Engineer: The target is uridine kinase from Bacillus cereus: MEYKGYKNLKEIEENILEGYADTSKASKHFLVGVSGIDASGKSTFASHLRENLLKKDIPCLIISGDDFFFKRKVRYANPDGVIGYYKESCDYKKLFELLLLPLKQSCNVFHRNLQIVDWKTDKYIQIEYALEKPTVVIVEGVFLFKKEHLEVFDYKIWMALSFRQGVKRAMKRERDILHYGSKQKVKERYLNRLYRAQLLHLKIDEPYSRCHAITNSSLKGDVVYD

The starting design is a minibinder of 81 residues: MTKEEAKKELKMYFYWFLFGTGGPIKQYRYMPFLEKFLSAMADEILKENPDLDEEQAVSAAFNLAAELDDEDYKEIRRRMR

Predicted starting complex, target first:
Amino acid sequence: MEYKGYKNLKEIEENILEGYADTSKASKHFLVGVSGIDASGKSTFASHLRENLLKKDIPCLIISGDDFFFKRKVRYANPDGVIGYYKESCDYKKLFELLLLPLKQSCNVFHRNLQIVDWKTDKYIQIEYALEKPTVVIVEGVFLFKKEHLEVFDYKIWMALSFRQGVKRAMKRERDILHYGSKQKVKERYLNRLYRAQLLHLKIDEPYSRCHAITNSSLKGDVVYD
Amino acid sequence: MTKEEAKKELKMYFYWFLFGTGGPIKQYRYMPFLEKFLSAMADEILKENPDLDEEQAVSAAFNLAAELDDEDYKEIRRRMR
């Protein structure tokens, strides 16, 4: 079966370079969204993309959505943990209204200092965003493609991964094991909260059909079946 | 379709999305069927609980689908044989 919307890394780079050529003529930044389910390889793909763009002398910055989670008191306040994760975990006002929209509207130079939460320590820290020239800005994170946020991105990428494969990856990740306590608890957390929220996102926002490209990270044993 | 029919089908697709073999293309191909049964369940939940919004109703439908008992597993295995 032909996999509609699939693009490999090279095709995605070509599309980004074409779009960047247009926005840079207007002294504008080019915003790329990379989203998908938890453990789908968003951060790894963003890093490979940035590395390749830098080799072509294209300025590139990565913004992690993980930097915009609320403190735990807020993130876990909802007794329905699925709703809490989907609706109340990320400070979308800070990410989209205070950072991404001003960045999209800026020309050449952009500077912002923001107070964010280090989700690992649950403490406030300061982060600086500084751009001196037209830049490809890659934003990677979960739930980026909610209906109301789609238009901020000039190019949208969905990292395709099955839930089963995502759980397998998560159970092998040392940081997830340490964070949740065991491989079994990682599996339970992913299946009972994280991926239920992802299914909610898929139903409500239909992010799969709203992207310019669907891809996967080039991983050993990566399976794209029919 | 009836609420019980929708619940049964939703349990099948929910299980398949979480535990089924295959890649993400198969998952996306069957998304419209998941959405059909999910919408049917969410609509019934909203009728019974008008204070809920759409996201709450959809989440509640998934919670019902996630409550798999031995009879659910027997039916799942029968259909996936």

Where do they meet?

Analyst: The binder's first helix rests on a hydrophobic patch formed by target Phe163, Leu191 and Leu199. Its second runs from target Tyr3 past Trp158 and Tyr208 to Lys203, and its third covers target Leu200 and Ile204 and reaches Asp80 and Lys87. All structures and outcomes here are computed, not measured.

Engineer: What do binder Met31 to Val and Glu35 to Asn do together?

Analyst: They give a large predicted gain. In the second helix, Met31 lies against target Leu202, whereas Val31 meets target Tyr208. Asn35 keeps the contact with target Lys203 but removes a negative charge near target Glu206. Relieving that repulsion may outweigh the loss of binder Arg29's salt bridge to target Asp226, though neither substitution can be credited alone. This variant becomes the parent, the design that further substitutions build on and are compared with.

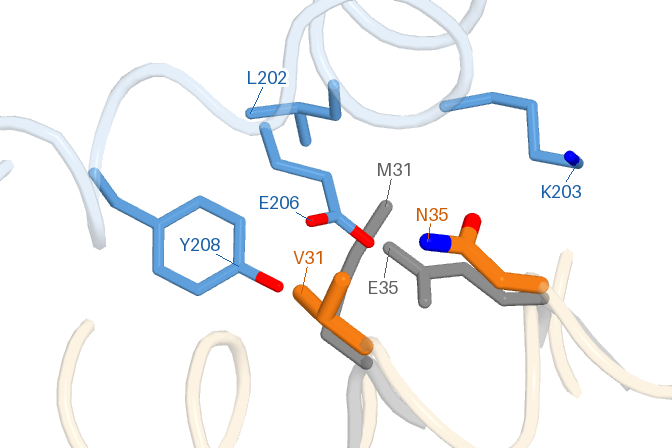
Binder Met31 to Val and Glu35 to Asn, old side chains gray and new ones orange, with target Leu202, Lys203, Glu206 and Tyr208 in blue. In every panel, a dashed line is a polar contact in that particular model; the text counts only contacts that most of the models share.

Engineer: How about Leu18 to Phe with Gln27 to Asn?

Analyst: That pair is expected to hurt, so the parent stays. In the first helix, Phe18 keeps leucine's contacts with target Phe163 and Leu191 and adds Tyr195, Arg196 and Leu199. In the second, the shorter Asn27 nearly lets go of target Ser162. Either crowding by the ring or the amide's lost reach could be responsible.

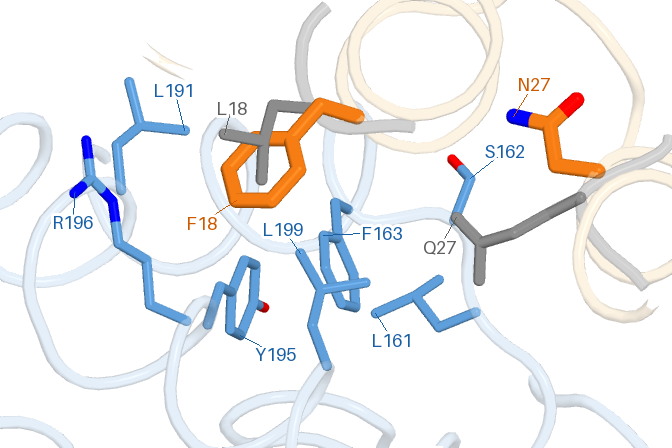
Binder Leu18 to Phe and Gln27 to Asn, with target Ser162, Phe163, Leu191 and Leu199.

Engineer: And Leu34 to Trp, in the second helix?

Analyst: It is a much poorer predicted binder. Both side chains only graze target Leu199. Elsewhere, binder Phe14 leaves target Arg196 while binder Pro24 gains target Ser162. These small shifts do not explain so large an effect.

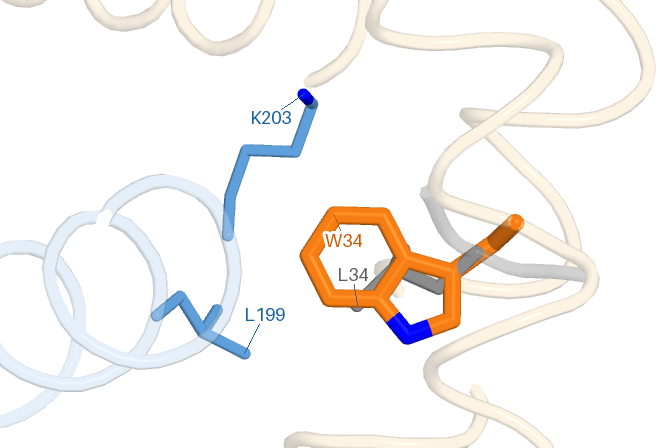
Binder Leu34 to Trp, with target Leu199 and Lys203.

Engineer: In the third helix, what comes of Phe62 to Asn?

Analyst: A predicted loss. The ring sits against target Leu199, and asparagine trades that for a hydrogen bond to the backbone of target Arg196. Binder Asp53, Glu54 and Glu55 also lose contacts with target Lys87, Ile204 and Tyr86, respectively. A polar bond seems a poor replacement for nonpolar cover here.

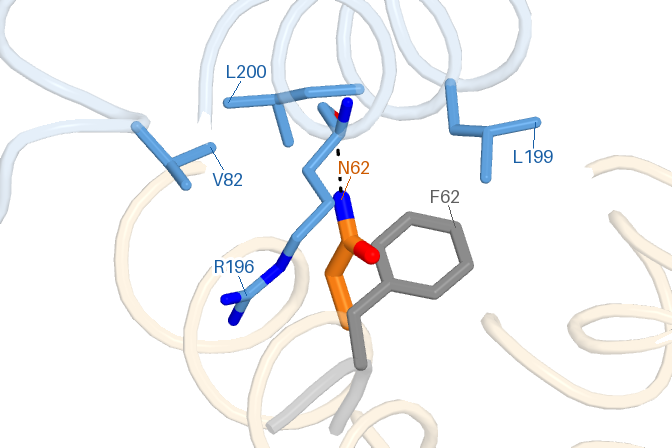
Binder Phe62 to Asn, with target Val82, Arg196, Leu199 and Leu200.

Engineer: What about its neighbour, Asn63 to Ser?

Analyst: This is expected to help, and it is carried forward. Asn63 hydrogen-bonds to target Arg196, which serine hardly reaches. However, binder Phe62 now lies against that arginine, and binder Thr21 and Pro24 meet target Arg164 and Ser162. The smaller side chain may let the surrounding surfaces settle together.

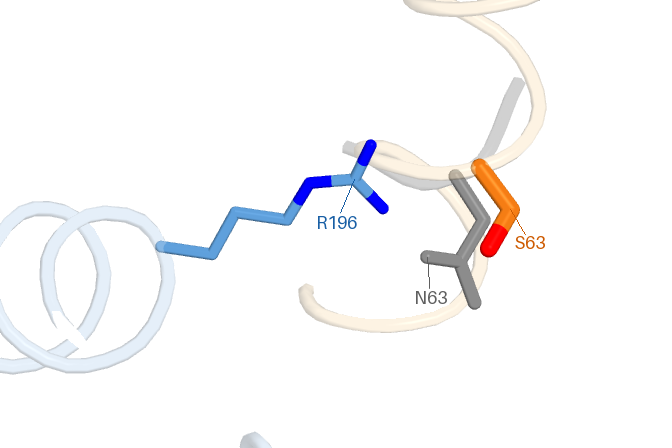
Binder Asn63 to Ser, with target Arg196.

Engineer: How does Val58 to Leu compare with that parent?

Analyst: It is predicted to diminish binding. Valine in the third helix rests on target Leu200, and leucine extends to Lys203 and Ile204 as well. Meanwhile binder Thr21 and Phe62 lose target Arg164 and Arg196. Extra bulk may shift the binder, buying local contact at a cost elsewhere.

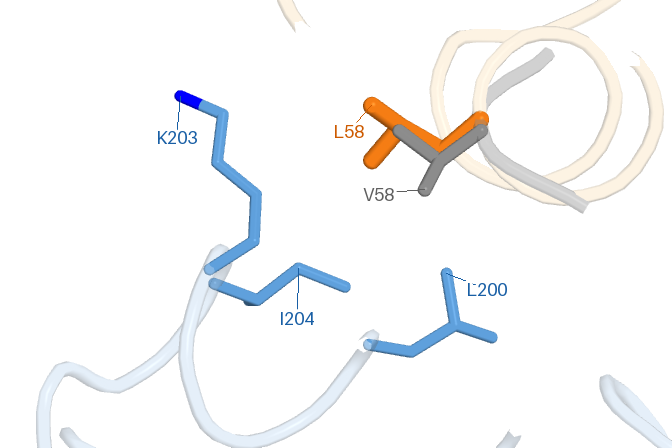
Binder Val58 to Leu, with target Leu200, Lys203 and Ile204.

Engineer: What happens with Ile25 to Pro plus Leu34 to Ile?

Analyst: The predicted loss is large. In the parent, Ile25 contacts target Tyr3 and Val224, while Leu34 skims target Leu199. The variant cannot be placed reliably, so its contacts are unknown. Proline restricts the backbone and isoleucine branches close to it, so either might disturb the second helix.

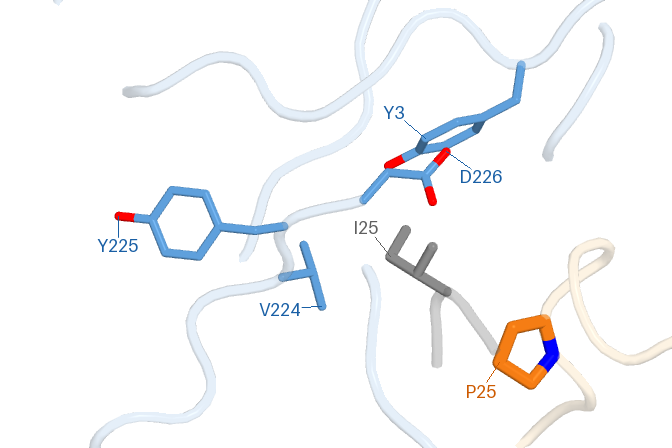
Binder Ile25 to Pro, with target Tyr3, Val224, Tyr225 and Asp226.

Engineer: And Phe17 to Arg, in the first helix?

Analyst: That is expected to hurt badly. Phe17 lies against target Phe163 and Leu199, and with arginine no dependable arrangement of the complex emerges. The likely problem is a charged group where an aromatic ring covers a water-avoiding surface.

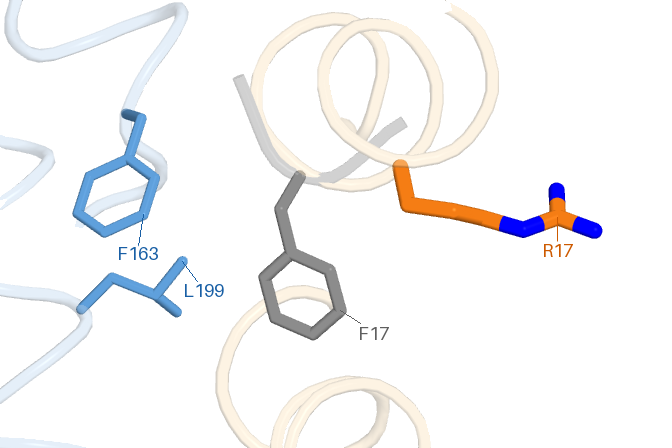
Binder Phe17 to Arg, with target Phe163 and Leu199.

Engineer: What of Phe14 to Trp together with Phe17 to Glu?

Analyst: The result is a far poorer predicted binder, with an uncertain position on the target. The parent's rings share target Leu199, with Phe14 also on target Arg196 and Phe17 on target Phe163. Burying a carboxylate there is probably costly, though the larger tryptophan may contribute too.

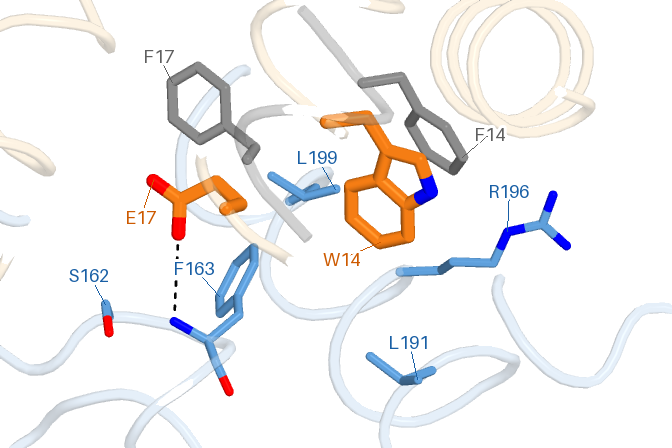
Binder Phe14 to Trp and Phe17 to Glu, with target Phe163, Arg196 and Leu199.

Engineer: How does Phe17 to Lys fare?

Analyst: It is predicted to diminish binding sharply. Again there is no trustworthy placement from which to read contacts. Lysine's flexible chain and charged tip apparently cannot replace the ring on target Phe163 and Leu199. Every variant with a charge at this position fits a need for nonpolar contact.

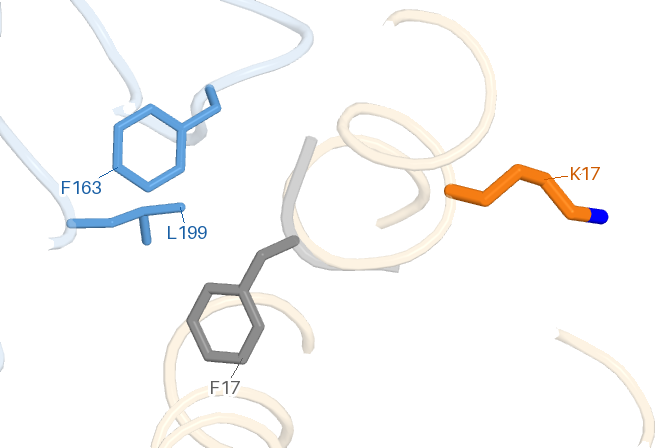
Binder Phe17 to Lys, with target Phe163 and Leu199.

Engineer: Back in the second helix, what does Asn35 to Arg do?

Analyst: It brings a large predicted loss. Arginine keeps asparagine's contact with target Lys203, hydrogen-bonds to that residue's backbone and forms a salt bridge with target Glu206. Binder Thr21 does lose target Arg164, but the local contacts look favorable and do not account for the outcome.

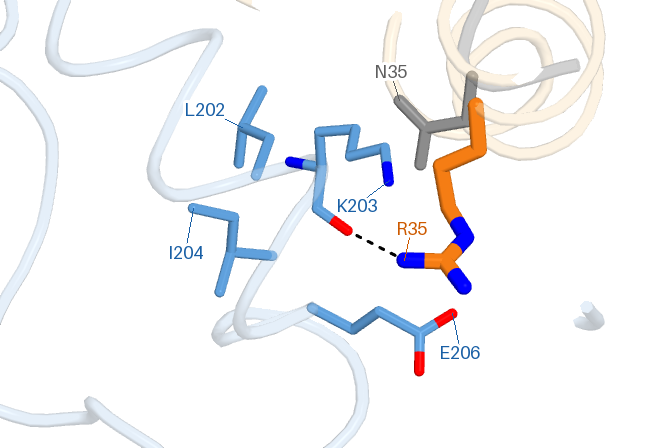
Binder Asn35 to Arg, with target Leu202, Lys203, Ile204 and Glu206.

Engineer: And Val58 to Glu with Ala66 to Glu, both in the third helix?

Analyst: Together they are expected to hurt greatly. In the parent, Val58 covers target Leu200 and Ala66 just brushes target Arg196. How the variant would sit is unresolved. A charge against the target leucine is a plausible cause, but the two substitutions cannot be separated.

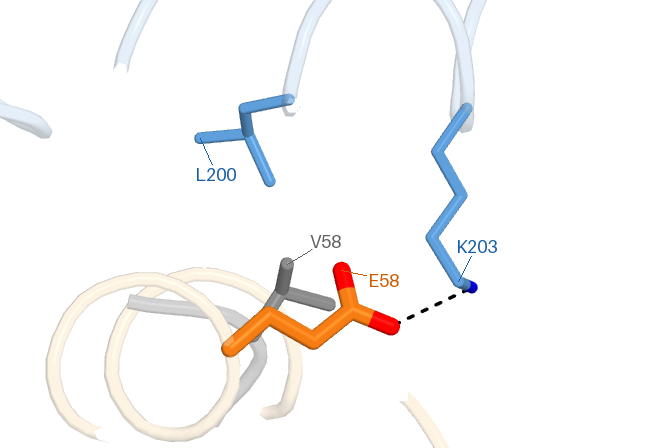
Binder Val58 to Glu, with target Leu200 and Lys203.

Engineer: What comes of Phe62 to Leu?

Analyst: It is predicted to boost binding, and this variant becomes the parent. Leucine keeps the ring's contacts with target Leu199 and Leu200 but gives up Arg196. Binder Gln27 gains a hydrogen bond to the backbone of target Phe163, while binder Pro24 leaves target Ser162. Taken with the asparagine variant, this suggests that the position needs a hydrophobic side chain, though not necessarily a ring.

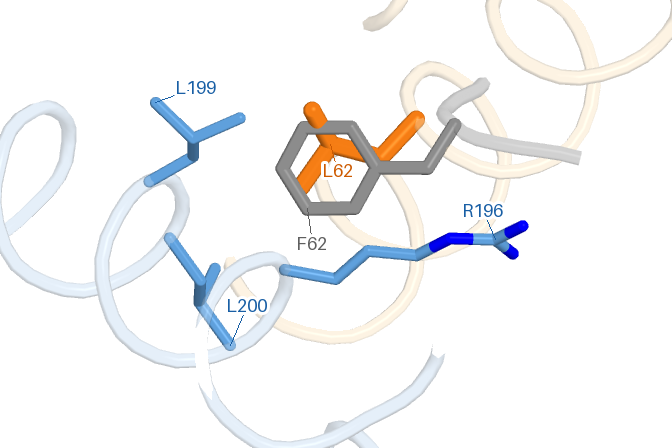
Binder Phe62 to Leu, with target Arg196, Leu199 and Leu200.

Engineer: How about Gly23 to Ala, in the loop before the second helix?

Analyst: Predicted binding is about the same, so the parent stays. Glycine scarcely meets target Ser162, while alanine reaches target Tyr225. Binder Val31 picks up target Leu202, but binder Gln27 loses its hydrogen bond to target Phe163. These changes may cancel.

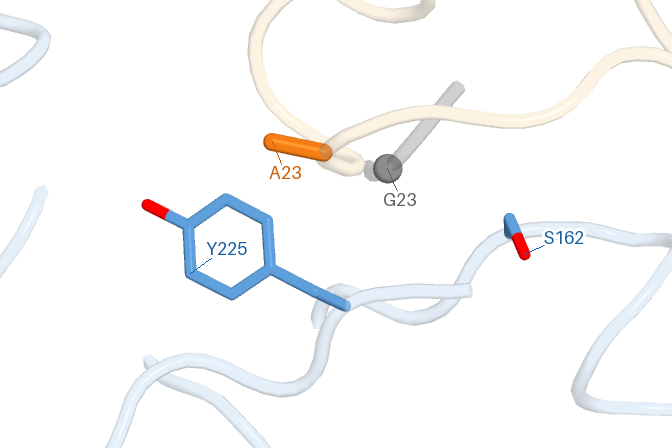
Binder Gly23 to Ala, with target Ser162 and Tyr225.

Engineer: And Ile25 to Glu?

Analyst: It is expected to make little difference and is not kept. Glutamate preserves the contact with target Tyr3 and adds target Tyr6, including a backbone hydrogen bond. This spot seems to tolerate charge, perhaps because the carboxylate can remain in water.

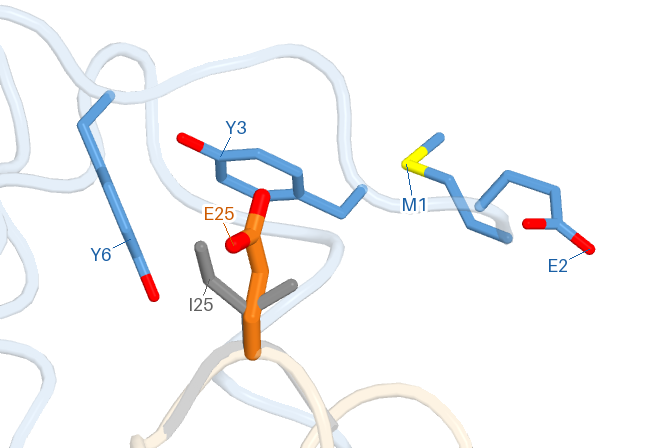
Binder Ile25 to Glu, with target Tyr3 and Tyr6.

Engineer: One turn along that helix, what does Arg29 to Tyr do?

Analyst: There is no clear predicted gain or loss. Arginine leans on target Met1, whereas tyrosine finds no lasting partner. Binder Tyr28 gains target Ile214 and loses its hydrogen bond to target Trp158. The arginine's contact probably contributes little.

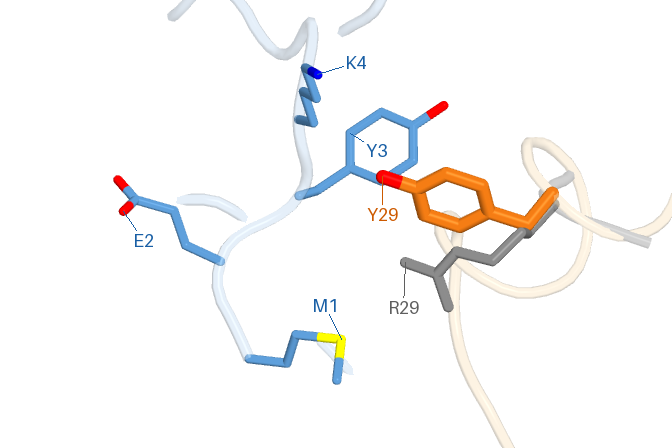
Binder Arg29 to Tyr, with target Met1, Glu2, Tyr3 and Lys4.

Engineer: What about Arg29 to Met?

Analyst: It is an about equal predicted binder, so arginine remains. The contact moves from target Met1 to Tyr3. With charged, aromatic and flexible nonpolar side chains faring alike, this position appears permissive.

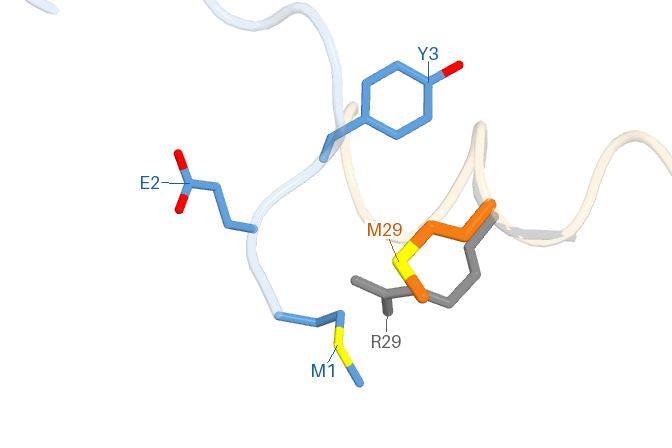
Binder Arg29 to Met, with target Met1, Glu2 and Tyr3.

Engineer: How does Asn35 to Tyr fare?

Analyst: It is expected to hurt. Both residues hydrogen-bond to the backbone of target Leu202 and touch Lys203, and the ring adds packing against target Leu202 and Glu206. However, binder Tyr28 loses both its hydrogen bond and its packing with target Trp158. As may also be true of arginine, a large side chain here could shift how the binder sits.

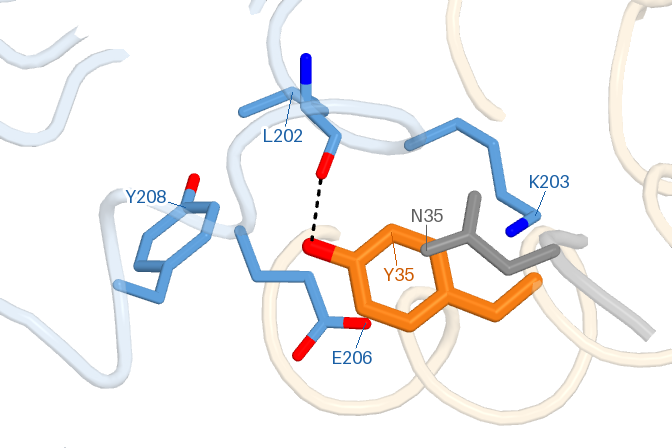
Binder Asn35 to Tyr, with target Leu202, Lys203, Glu206 and Tyr208.

Engineer: Which design comes out best overall?

Analyst: The one carrying Met31 to Val, Glu35 to Asn, Phe62 to Leu and Asn63 to Ser. It is a far better predicted binder than the start, with a confidently modelled interface. Its sequence is: MTKEEAKKELKMYFYWFLFGTGGPIKQYRYVPFLNKFLSAMADEILKENPDLDEEQAVSAALSLAAELDDEDYKEIRRRMR

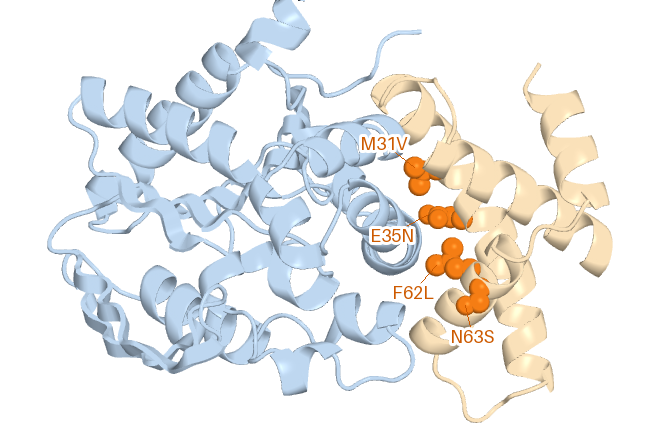
The final complex, target pale blue and binder pale orange, with side chains that differ from the start as orange spheres.

Engineer: So what does this target want from a binder?

Analyst: The predictions favor hydrophobic cover over target Phe163, Leu191, Leu199 and Leu200, supplied by binder Phe14, Phe17, Leu18, Phe19, Val58 and Leu62. On the binder, they prefer phenylalanine to a charge at 17, compact valine to leucine at 58, and leucine to phenylalanine or asparagine at 62, with a small serine at 63.

In the second helix they favor Val31 against target Tyr208, paired with a short, neutral Asn35 beside target Leu202 and Lys203. Binder Gln27, Tyr28 and Ser59 hydrogen-bond to target Phe163, Trp158 and Asp80, and binder Glu54 and Glu55 pair with target Lys203 and Lys87, though no variant isolates their value. Binder positions 23, 25 and 29 allow some variety.

The predictions argue against charge on the hydrophobic patch, a polar residue at binder position 62, and extra bulk at 34, 35 or 58, even where a larger side chain offers new contacts.